Student: Which surface of the target does this antibody cover? The target is amidophosphoribosyltransferase from Rhodobacterales, possibly just one domain of it. Residues are numbered in sequence along each chain shown.

Target: MSATNPTTAQAATQTYQAPLRPMSLIGIFKGGDADRILMRNRGGDIVALVEGEPNDGLTLTEAGEGWAMVMEGATIHRLVIG

Starting antibody, heavy-chain and light-chain variable domains: VH: QVQLQQPGTDLVKPGASVKLSCKASGYIFTFYLMHWVKQRPGQGLEWIGNIDPMDDKINQNEKFKNKATLTVDKSSSTAYMHLSSLTSEDSAVYYCAINIMGIPYWGQGTTLTVSS VL: DIVMTQSQKFMSTSVGDRVSVTCKASQNVGKKVAWYQQKPGQSPKALIYSASNRQSGVPDRFTGSGSGTDFTLTISDVQSEDLTEYFCEQSYLDRLTFGGGTKLEIK

Structure prediction before any mutation:
Amino acid sequence: MSATNPTTAQAATQTYQAPLRPMSLIGIFKGGDADRILMRNRGGDIVALVEGEPNDGLTLTEAGEGWAMVMEGATIHRLVIG
Amino acid sequence: QVQLQQPGTDLVKPGASVKLSCKASGYIFTFYLMHWVKQRPGQGLEWIGNIDPMDDKINQNEKFKNKATLTVDKSSSTAYMHLSSLTSEDSAVYYCAINIMGIPYWGQGTTLTVSS
Amino acid sequence: DIVMTQSQKFMSTSVGDRVSVTCKASQNVGKKVAWYQQKPGQSPKALIYSASNRQSGVPDRFTGSGSGTDFTLTISDVQSEDLTEYFCEQSYLDRLTFGGGTKLEIK
């Protein structure tokens, strides 16, 4: 189970769903200077990426409505929600 | 290198239709939205819409919903814009454009003249 | 729709001056702003992307700044070839909108 929700105090009143597949996009968050995403990495762990900031060997390079581009080494992944 | 190739000019009569093309090369065609932009003589730039070549999803400026139809041919990496019921208001340069990692790439534009 | 406003349609300047062209977005667009130069009869040429990154081949006298809603293109040491038109563009949320343009003219 992912532990990425903003507070644990609200868990009892909300339904939470996340994709189970490795290298899958969970959510896109816009509204600041940099876009952010939640995704599952190759091992299936949930990681957060901030645009331009490498994390876990992954870099969010671009995000739009329902899609994100993630660099892994020399490979670029186009991920979609769902 | 990234290139978007457009025909330079087209001359059409009022009431006709035209299909403008934009042939892409130098990048993964299905990964990036293809935008179309209109510029009438002496006027600013106007976004028409885009198409996602991955799934053919279209986002379009409401002003152009009944004027422009966007399609792609993945096998030739070519985007198309069909303009219908042409009037003198449609005389303009039409650009295709993409963004890759925030970097914009534009075609050279097709100058469309609608002349009676 | 996100409106991009360039409040100055014309600006007078002299060769060698520093001039700043401004653009205001109707909502927060982060750093998803580009600046273009357009000379008469030509297609737009990208100068700045992602608010502050200079496009390859663009002279150092062009600098971009800002984030959120307020963006600036600054031209230091203005050259005669710079006396033309400049547009801002936002690319937030998969849609593009453009500023109305600012023409730089000889004083």
């Amino acid at each position: 189970m992912s532990a990425t929700n903003p507070t644990t105090a609200q868990a009892a009143t909300q339904t939470y769903q996340a994709p189970l597949r490795p290298m899958s996009l969970i959510g896109i968050f816009k509204g600041g200077d940099a876009d952010r995403i939640l995704m599952r990495n190759r091992g299936g762990d949930i990681v957060a990426l901030v645009e331009g900031e490498p994390n876990d060997g992954l870099t969010l390079t671009e995000a739009g409505e329902g899609w994100a581009m993630v660099m892994e080494g020399a490979t670029i992944h186009r991920l979609v929600i769902g | 290198q990234v290139q978007l190739q457009q025909p330079g000019t087209d001359l059409v009569k009022p009431g006709a239709s035209v299909k403008l093309s934009c042939k892409a090369s130098g990048y993964i065609f299905t990964f990036y939205l293809m935008h179309w932009v209109k510029q009438r003589p002496g006027q600013g730039l106007e976004w028409i819409g885009n198409i996602d070549p991955m799934d053919d999803k279209i986002n379009q400026n409401e002003k152009f919903k009944n004027k422009a139809t966007l399609t792609v041919d993945k096998s030739s990496s070519t985007a198309y814009m069909h303009l219908s019921s042409l009037t003198s208001e449609d005389s303009a340069v039409y650009y295709c454009a993409i963004n890759i990692m925030g970097i914009p790439y534009w075609g050279q534009g097709t100058t469309l003249t609608v002349s009676s | 729709d996100i409106v991009m406003t360039q409040s100055q349609k014309f600006m007078s300047t002299s060769v060698g001056d520093r001039v700043s062209v401004t653009c205001k977005a109707s909502q927060n667009v982060g750093k998803k702003v580009a600046w273009y130069q357009q000379k008469p009869g030509q297609s737009p040429k990208a100068l700045i992307y992602s608010a502050s990154n200079r496009q390859s081949g663009v002279p150092d006298r062009f600098t971009g700044s800002g984030s959120g809603t307020d963006f600036t293109l600054t031209i230091s040491d203005v050259q005669s070839e710079d006396l033309t038109e400049y547009f801002c563009e936002q690319s937030y949320l998969d849609r593009l909108t453009f500023g109305g343009g600012t023409k730089l003219e000889i004083k």

Tutor: It covers a patch of strands and loops that mixes greasy and charged side chains. The strands present Thr61, Glu62, Ala63, Trp67, Met69, Ile76, Arg78 and Val80; the loops present Lys30 to Asp33, Asp35, Glu51 and Gly64 to Gly66. The heavy-chain sits mainly over the strands, while the light-chain reaches the loops. Structures and outcomes alike are computed, not measured, and the predictions about binding may be mistaken.

Student: The first candidate combines heavy-chain Tyr32→Lys in CDR-H1 + heavy-chain Gly102→Ser in CDR-H3 + light-chain Lys32→Arg in CDR-L1 + light-chain Leu93→Ala in CDR-L3. How does it compare with the starting antibody?

Tutor: It is predicted to be deleterious, so the starting antibody remains the current lead. There, heavy-chain Tyr32 rests on target Met69, light-chain Lys32 forms salt bridges with target Asp35 and Glu51, and light-chain Leu93 covers target Lys30 and Glu65. The candidate's own pose is too uncertain to show what replaces these contacts. Alanine is smaller than leucine, so lost packing may contribute, but the mutations cannot be separated.

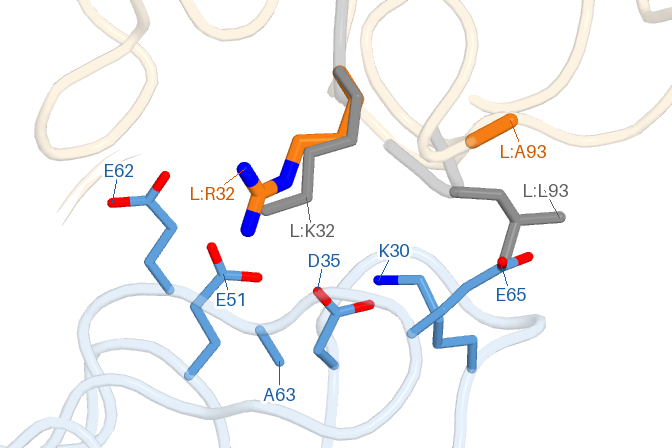
Light-chain Lys32→Arg and Leu93→Ala laid onto the earlier pose, with old side chains gray, new ones orange and target residues, including Asp35, Glu51 and Glu65, blue. These views use one predicted model apiece and draw its polar contacts as dashes; the text follows the consensus of the predictions, so the two can differ.

Student: What about heavy-chain Leu33→Lys in CDR-H1 + heavy-chain Met54→Gln in CDR-H2 + heavy-chain Ile103→Arg in CDR-H3 + light-chain Gln55→Ala in CDR-L2?

Tutor: Predicted affinity decreases sharply, and the lead is unchanged. In the lead, heavy-chain Met54 packs against target Arg78 and heavy-chain Leu33 lightly touches target Trp67; the other two positions have no steady contact. The candidate's interface cannot be placed reliably. One plausible cause is the charge that lysine brings close to greasy Trp67, though the blame could lie elsewhere in the set.

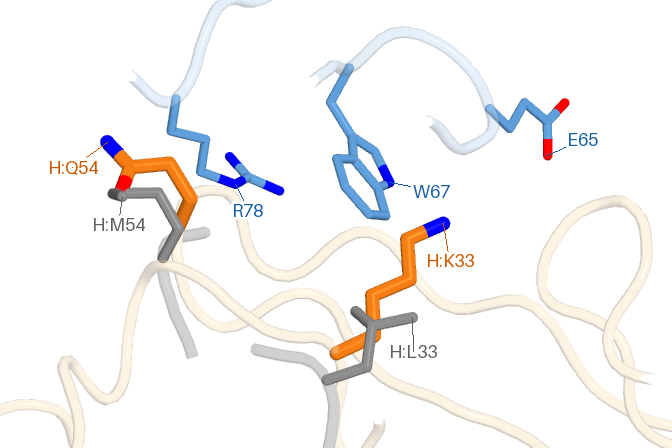
Heavy-chain Met54→Gln and Leu33→Lys near target Trp67 and Arg78.

Student: Next come heavy-chain Met54→Phe + heavy-chain Ile58→Val, both in CDR-H2, + heavy-chain Met101→Phe in CDR-H3 + light-chain Leu96→Ala in CDR-L3.

Tutor: This candidate is far less likely to bind, by the model, so nothing is carried forward. Heavy-chain Met101 starts out packed on target Thr61, with its backbone hydrogen-bonded to target Glu62, and heavy-chain Met54 covers target Arg78. Positions 58 and 96 make no steady contact. Phenylalanine is greasy too, but more rigid than methionine, so it may fit less well at one or both sites. No dependable pose is available to test that.

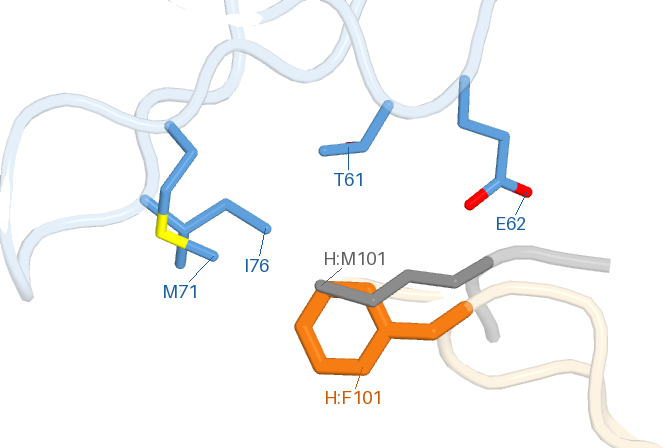
Heavy-chain Met101→Phe laid onto the earlier pose, near target Thr61 and Glu62.

Student: Here is a smaller candidate: light-chain Lys32→Arg in CDR-L1 + light-chain Tyr92→Asp in CDR-L3.

Tutor: It underperforms the current lead in silico, and the lead stays. Light-chain Tyr92 packs on target Lys30, and its side chain hydrogen-bonds to the backbone of target Gly31. Aspartate is smaller and has no aromatic ring, which may cost that packing. Arginine keeps the positive charge of Lys32, so charge alone gives no reason for it to fail opposite target Asp35 and Glu51. The new contacts are unresolved.

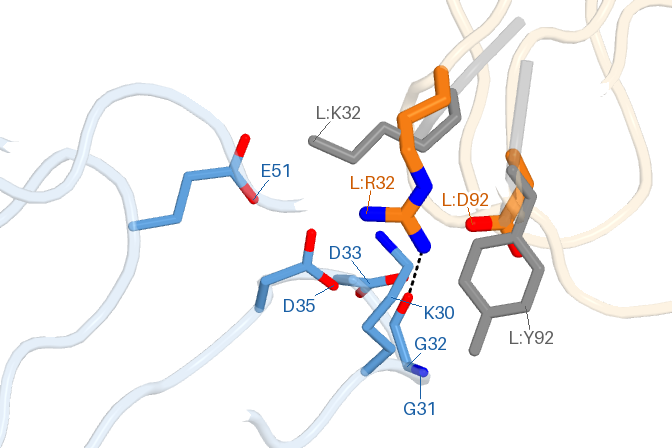
Light-chain Lys32→Arg and Tyr92→Asp beside target Lys30, Gly31, Asp35 and Glu51.

Student: Consider heavy-chain Phe31→Arg in CDR-H1 + heavy-chain Asp52→Thr in CDR-H2 + heavy-chain Ile100→Leu in CDR-H3 + light-chain Leu93→Ile in CDR-L3.

Tutor: The mutations together are predicted to weaken binding greatly, leaving the lead as it was. Heavy-chain Phe31 lies over target Met69, Ile76 and Arg78, and heavy-chain Asp52 forms a salt bridge with that same Arg78. The candidate would put a positive charge near Arg78 while removing a negative one, a likely source of repulsion. Ile100 only grazes target Glu62, and Leu93 packs on target Lys30 and Glu65. The new arrangement is not predicted with confidence.

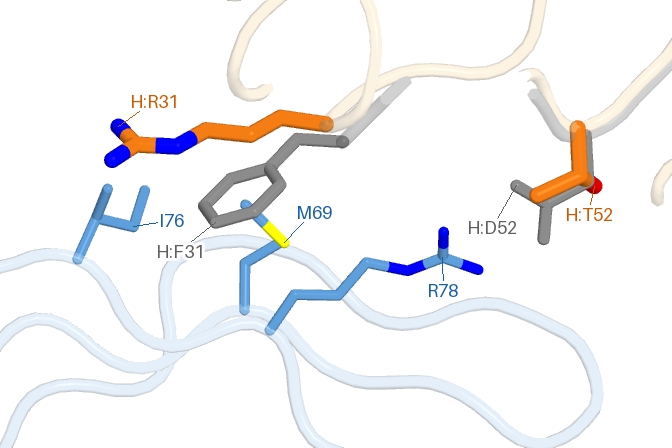
Heavy-chain Phe31→Arg and Asp52→Thr laid onto the earlier pose, around target Met69, Ile76 and Arg78.

Student: Now heavy-chain Phe31→Tyr in CDR-H1 + heavy-chain Asp55→Asn in CDR-H2 + light-chain Tyr92→His + light-chain Leu93→Tyr, the last two in CDR-L3.

Tutor: This one is predicted to strengthen binding, and with all four mutations it becomes the current lead. Heavy-chain Tyr31 keeps the packing on target Met69, Ile76 and Arg78, and its side chain gains a hydrogen bond to the backbone of Ile76. Light-chain His92 still packs on target Lys30 and now bonds with that residue's backbone through both its own backbone and its side chain. Light-chain Tyr93 retains the contacts with Lys30 and Glu65, while light-chain Asp94 loses packing on target Trp67. Added polar contacts without loss of the aromatic surface at 31 may help, but the gain belongs to the set.

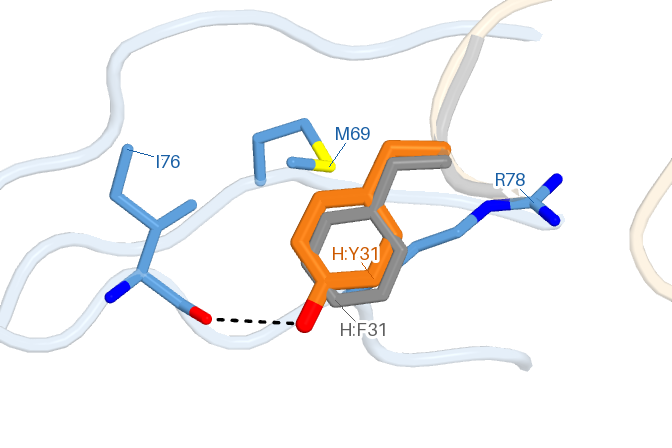
Heavy-chain Phe31→Tyr over target Met69, Ile76 and Arg78.

Student: From that lead, try heavy-chain Thr30→Tyr + heavy-chain Tyr32→Leu, both in CDR-H1, + light-chain Lys32→Asn in CDR-L1 + light-chain His92→Trp in CDR-L3.

Tutor: Predicted affinity drops a long way, so the lead holds. Light-chain Lys32 has been pairing with target Asp35 and Glu51; asparagine is neutral and cannot form those salt bridges, which may be part of the loss. Also at stake are the hydrogen bonds of light-chain His92 to target Lys30 and the packing of heavy-chain Tyr32 on target Met69. Heavy-chain Thr30 has only a slight contact with target Arg78. What the replacements do is unclear.

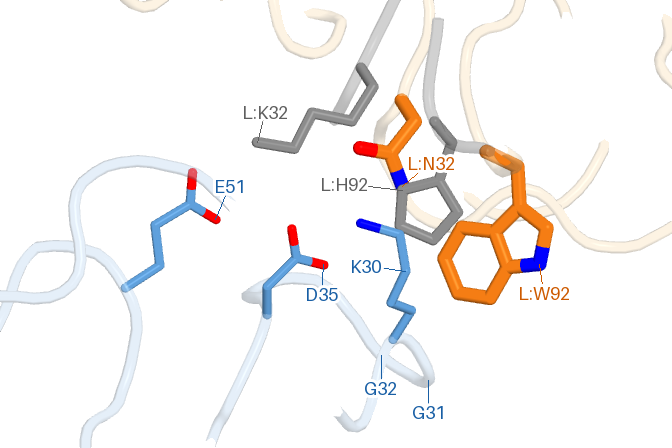
Light-chain His92→Trp and Lys32→Asn laid onto the earlier pose, near target Lys30, Asp35 and Glu51.

Student: How about heavy-chain Thr30→Ile in CDR-H1 + heavy-chain Asp52→Gln in CDR-H2 + heavy-chain Asn99→Asp in CDR-H3 + light-chain Gly30→Pro in CDR-L1?

Tutor: Strongly deleterious is the prediction, and none of these mutations is kept. The clearest contact at risk is the salt bridge between heavy-chain Asp52 and target Arg78, since glutamine carries no charge to sustain it. The other three residues make only marginal contacts: Thr30 with Arg78, Asn99 with target Glu62, and light-chain Gly30 with target Gly32 and Asp33. No trustworthy pose shows which change matters most.

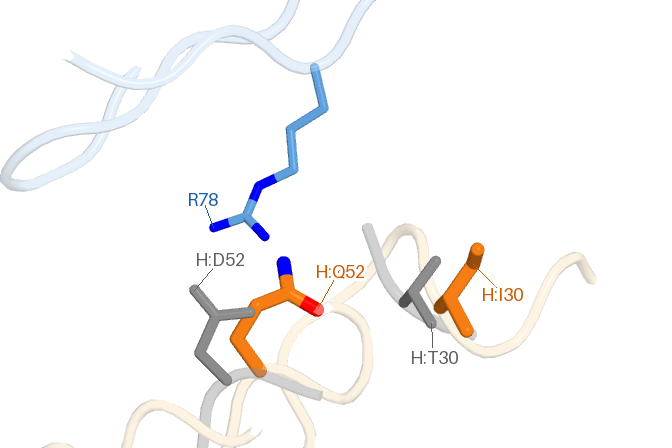
Heavy-chain Thr30→Ile and Asp52→Gln laid onto the earlier pose, facing target Arg78.

Student: The next candidate has heavy-chain Thr30→Gln + heavy-chain Tyr32→Ile in CDR-H1, + heavy-chain Met101→Tyr in CDR-H3 + light-chain Asp94→Arg in CDR-L3.

Tutor: By the model it is much less likely to bind than the lead, which stands. Light-chain Asp94 packs on target Gly64 and Glu65, and its side chain hydrogen-bonds to the backbone of Glu65 and to target Trp67. Arginine is larger and reverses the charge, so it may not preserve that network. Heavy-chain Tyr32 and Met101 also give up established packing, on target Met69 and Thr61 respectively. With the new interface unresolved, no single culprit emerges.

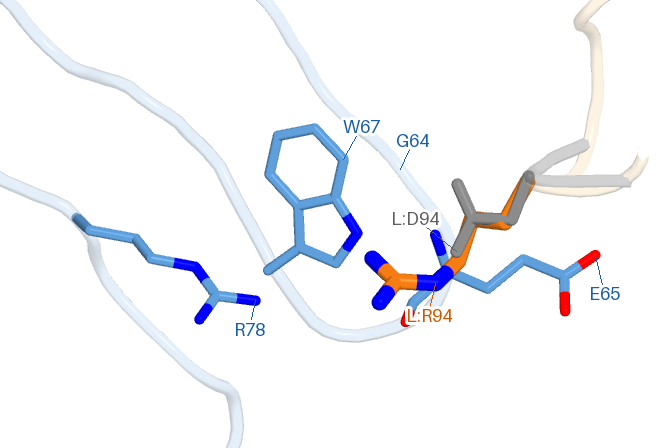
Light-chain Asp94→Arg laid onto the earlier pose, near target Gly64, Glu65 and Trp67.

Student: And heavy-chain Thr30→Glu + heavy-chain Tyr32→Arg in CDR-H1, + light-chain Tyr93→Lys + light-chain Asp94→His in CDR-L3?

Tutor: It falls far behind the lead in silico, so the lead is retained. Light-chain Tyr93 packs on target Lys30 and Glu65; lysine there could be repelled by Lys30. Light-chain Asp94 again stands to lose its bonds with Glu65 and Trp67. Heavy-chain Tyr32 starts on target Met69, but the result says little about Arg32 itself, given its company and the lack of a reliable pose.

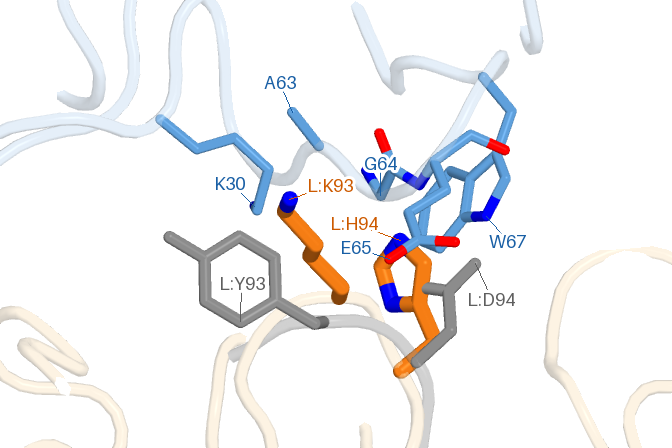
Light-chain Asp94→His and Tyr93→Lys laid onto the earlier pose, near target Lys30, Glu65 and Trp67.

Student: Suppose heavy-chain Tyr32→Arg in CDR-H1 is joined only by heavy-chain Asn59→Gln in CDR-H2.

Tutor: The pair is predicted to be beneficial, and both mutations enter the current lead. Heavy-chain Arg32 keeps contact with target Met69 and adds a salt bridge to target Glu62; opposite charges make this a plausible source of the gain. Heavy-chain Gln59, previously without a steady partner as asparagine, now lightly touches target Glu65. Light-chain Asp94 gains a backbone hydrogen bond to Glu65, while heavy-chain Tyr31 gives up its packing on target Ile76.

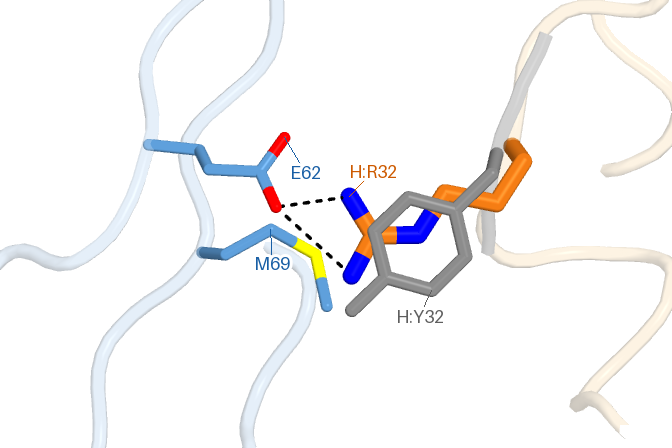
Heavy-chain Tyr32→Arg beside target Glu62 and Met69.

Student: What follows from light-chain Tyr93→Asp + light-chain Asp94→Thr, neighbors in CDR-L3?

Tutor: A large fall in predicted affinity, with no change of lead. Light-chain Tyr93 packs on target Glu65, and aspartate would swap that aromatic surface for a negative charge beside a negative residue, a likely penalty. Light-chain Asp94 already sits near Glu65 too, but it has compensating hydrogen bonds to that residue's backbone and to target Trp67. Whether threonine keeps any of them cannot be seen.

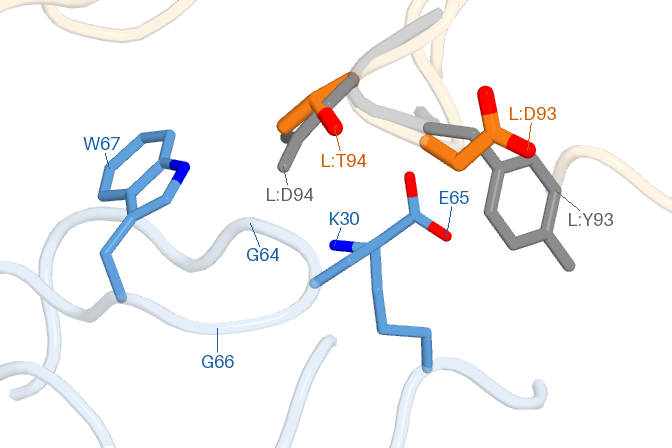
Light-chain Asp94→Thr and Tyr93→Asp laid onto the earlier pose, near target Glu65 and Trp67.

Student: Then heavy-chain Leu33→Ile in CDR-H1 + heavy-chain Ile103→Val in CDR-H3.

Tutor: The prediction is neutral, so neither mutation is carried forward. Heavy-chain Leu33 has slight contact with target Trp67 and Arg78; Ile33 packs more firmly on Trp67. Position 103 has no steady contact before or after. Both swaps keep greasy side chains, consistent with the small effect.

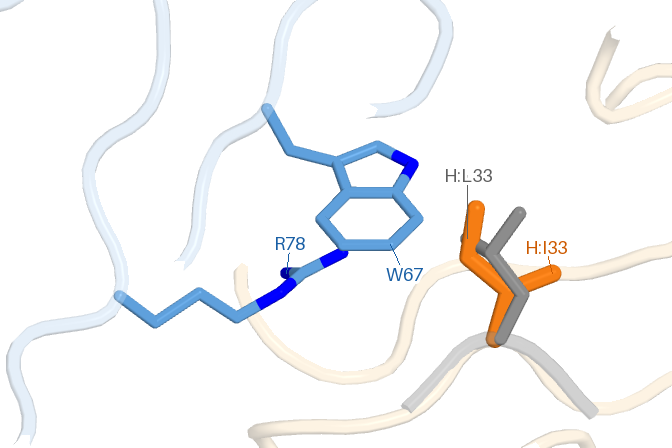
Heavy-chain Leu33→Ile near target Trp67 and Arg78.

Student: Heavy-chain Leu33→Ile returns here, with heavy-chain Asn99→His in CDR-H3 + light-chain Gln55→Leu in CDR-L2 + light-chain Ser91→Thr in CDR-L3.

Tutor: This candidate outperforms the lead in silico and replaces it, all four mutations included. Heavy-chain Ile33 again packs on target Trp67, and heavy-chain Met54 gains packing on target Val80. Heavy-chain His99 still only skims target Glu62, light-chain Leu55 and Thr91 make no steady contact, and light-chain Asp94 loses some packing on target Glu65. The contacts don't fully explain the improvement, and it cannot be assigned to Ile33 alone.

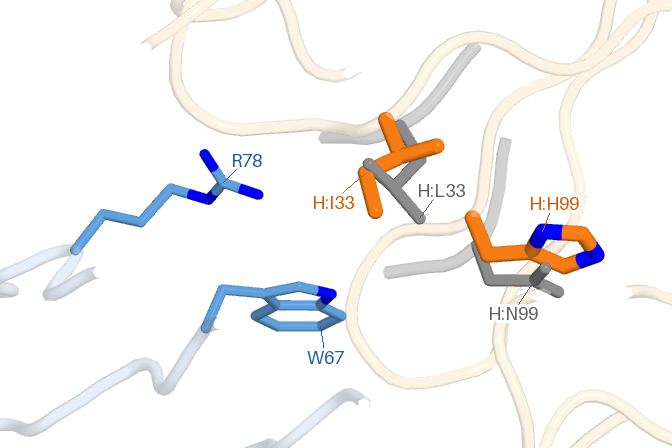
Heavy-chain Leu33→Ile and Asn99→His, with target Trp67 and Arg78 shown.

Student: Does a larger aromatic suit that site: heavy-chain Ile33→Trp in CDR-H1 + light-chain Asn28→Ser in CDR-L1?

Tutor: Binding is predicted to weaken severely, so Ile33 and Asn28 stay. Despite its size, heavy-chain Trp33 only brushes target Trp67 and Arg78. Nearby, heavy-chain Tyr31 loses its backbone hydrogen bond to Arg78 and heavy-chain Met54 its packing on target Val80, perhaps because the bulky ring disturbs its neighbors. Light-chain Ser28 keeps slight contact with target Gly31 but not with Gly32 or Asp33. Light-chain Asp94 regains packing on target Glu65, evidently not enough to compensate.

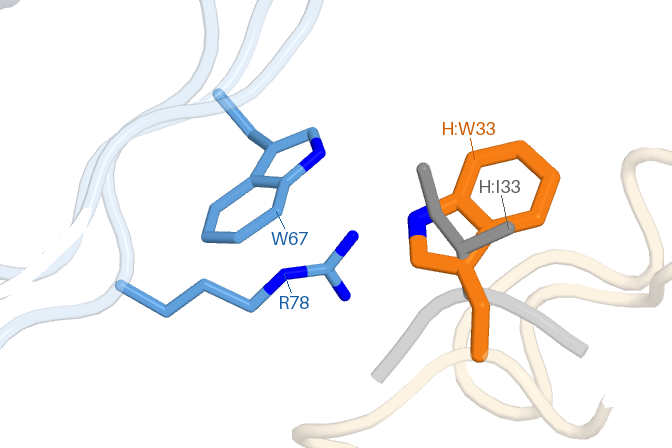
Heavy-chain Ile33→Trp near target Trp67 and Arg78.

Student: Going smaller instead: heavy-chain Arg32→Gly + heavy-chain Ile33→Gly in CDR-H1, + heavy-chain Ile100→Lys in CDR-H3 + light-chain Asp94→Ser in CDR-L3.

Tutor: It is predicted to be highly deleterious, and the lead remains. Glycine has no side chain to supply the salt bridge from heavy-chain Arg32 to target Glu62 or the packing of Ile33 on target Trp67, so both losses may matter. Light-chain Asp94's hydrogen bonds to target Glu65 and Trp67 are also put at risk. Heavy-chain Ile100 makes only minor contact with Glu62. The combined result cannot rank these effects.

Student: Now heavy-chain Arg32→Tyr in CDR-H1 + light-chain Tyr93→Phe + light-chain Asp94→Phe + light-chain Arg95→Tyr in CDR-L3.

Tutor: The model makes this candidate far less likely to bind, and the lead is kept. Phenylalanine cannot reproduce the side-chain hydrogen bonds of light-chain Asp94, a reasonable suspect. Heavy-chain Tyr32 also lacks the charge that pairs Arg32 with target Glu62. Light-chain Phe93 stays aromatic, so its part is uncertain, and Arg95 had little contact with target Glu65 to lose. The resulting pose is not dependable.

Student: What about heavy-chain Asn55→Asp + heavy-chain Gln59→Gly in CDR-H2, + light-chain His92→Tyr + light-chain Tyr93→Val in CDR-L3?

Tutor: Predicted affinity decreases, and the lead does not change. Heavy-chain Gln59 has been hydrogen-bonded to target Glu65; Gly59 has no steady contact. Light-chain Val93 still packs on Glu65 but loses target Lys30, as might be expected of a smaller side chain. Light-chain Tyr92 actually adds contacts, packing on target Gly32 and bonding to the backbones of Gly31 and Gly32, so contacts there do not explain the decline. Heavy-chain position 55 barely meets target Val80 either way.

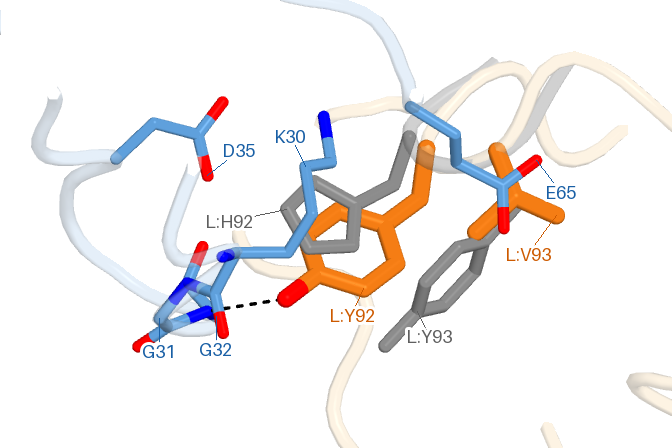
Light-chain His92→Tyr and Tyr93→Val near target Lys30, Gly31, Gly32 and Glu65.

Student: That was the last candidate. Which antibody is best overall?

Tutor: The best is the lead established when heavy-chain Leu33→Ile + Asn99→His joined light-chain Gln55→Leu + Ser91→Thr. It also carries the mutations from the two earlier gains, and it is predicted to bind far better than the starting antibody.

Final antibody, heavy-chain and light-chain variable domains: VH: QVQLQQPGTDLVKPGASVKLSCKASGYIFTYRIMHWVKQRPGQGLEWIGNIDPMNDKIQQNEKFKNKATLTVDKSSSTAYMHLSSLTSEDSAVYYCAIHIMGIPYWGQGTTLTVSS VL: DIVMTQSQKFMSTSVGDRVSVTCKASQNVGKKVAWYQQKPGQSPKALIYSASNRLSGVPDRFTGSGSGTDFTLTISDVQSEDLTEYFCEQTHYDRLTFGGGTKLEIK

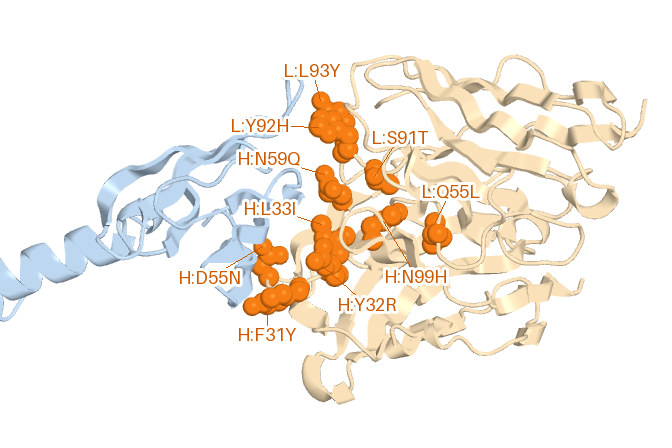
The whole final complex, with the target pale blue, the antibody pale orange and the side chains that differ from the start as orange spheres.

Student: What does this target want from a binder?

Tutor: The predictions favor matching each part of the patch. Around target Arg78, keep a negative charge at heavy-chain 52, an aromatic residue at 31 and flexible, greasy methionine at 54. Opposite target Glu62, arginine at heavy-chain 32 looks useful, with methionine at 101 beside Thr61. Against target Trp67, heavy-chain 33 favors a mid-sized greasy side chain; lysine, glycine and tryptophan all appear in losing sets. Gln59 adds a polar contact to target Glu65.

On the light-chain, Lys32 faces target Asp35 and Glu51, and even arginine appears only in losing sets. His92 suits target Lys30, and tyrosine at 93 spans Lys30 and Glu65. Asp94 deserves the most caution: despite its charge near Glu65, every candidate that replaces it is predicted to do far worse. Heavy-chain Thr30 is also best left alone, though its contact with Arg78 comes from the backbone and doesn't explain why. Most of these mutations were tried together, so the advice for any single position remains tentative.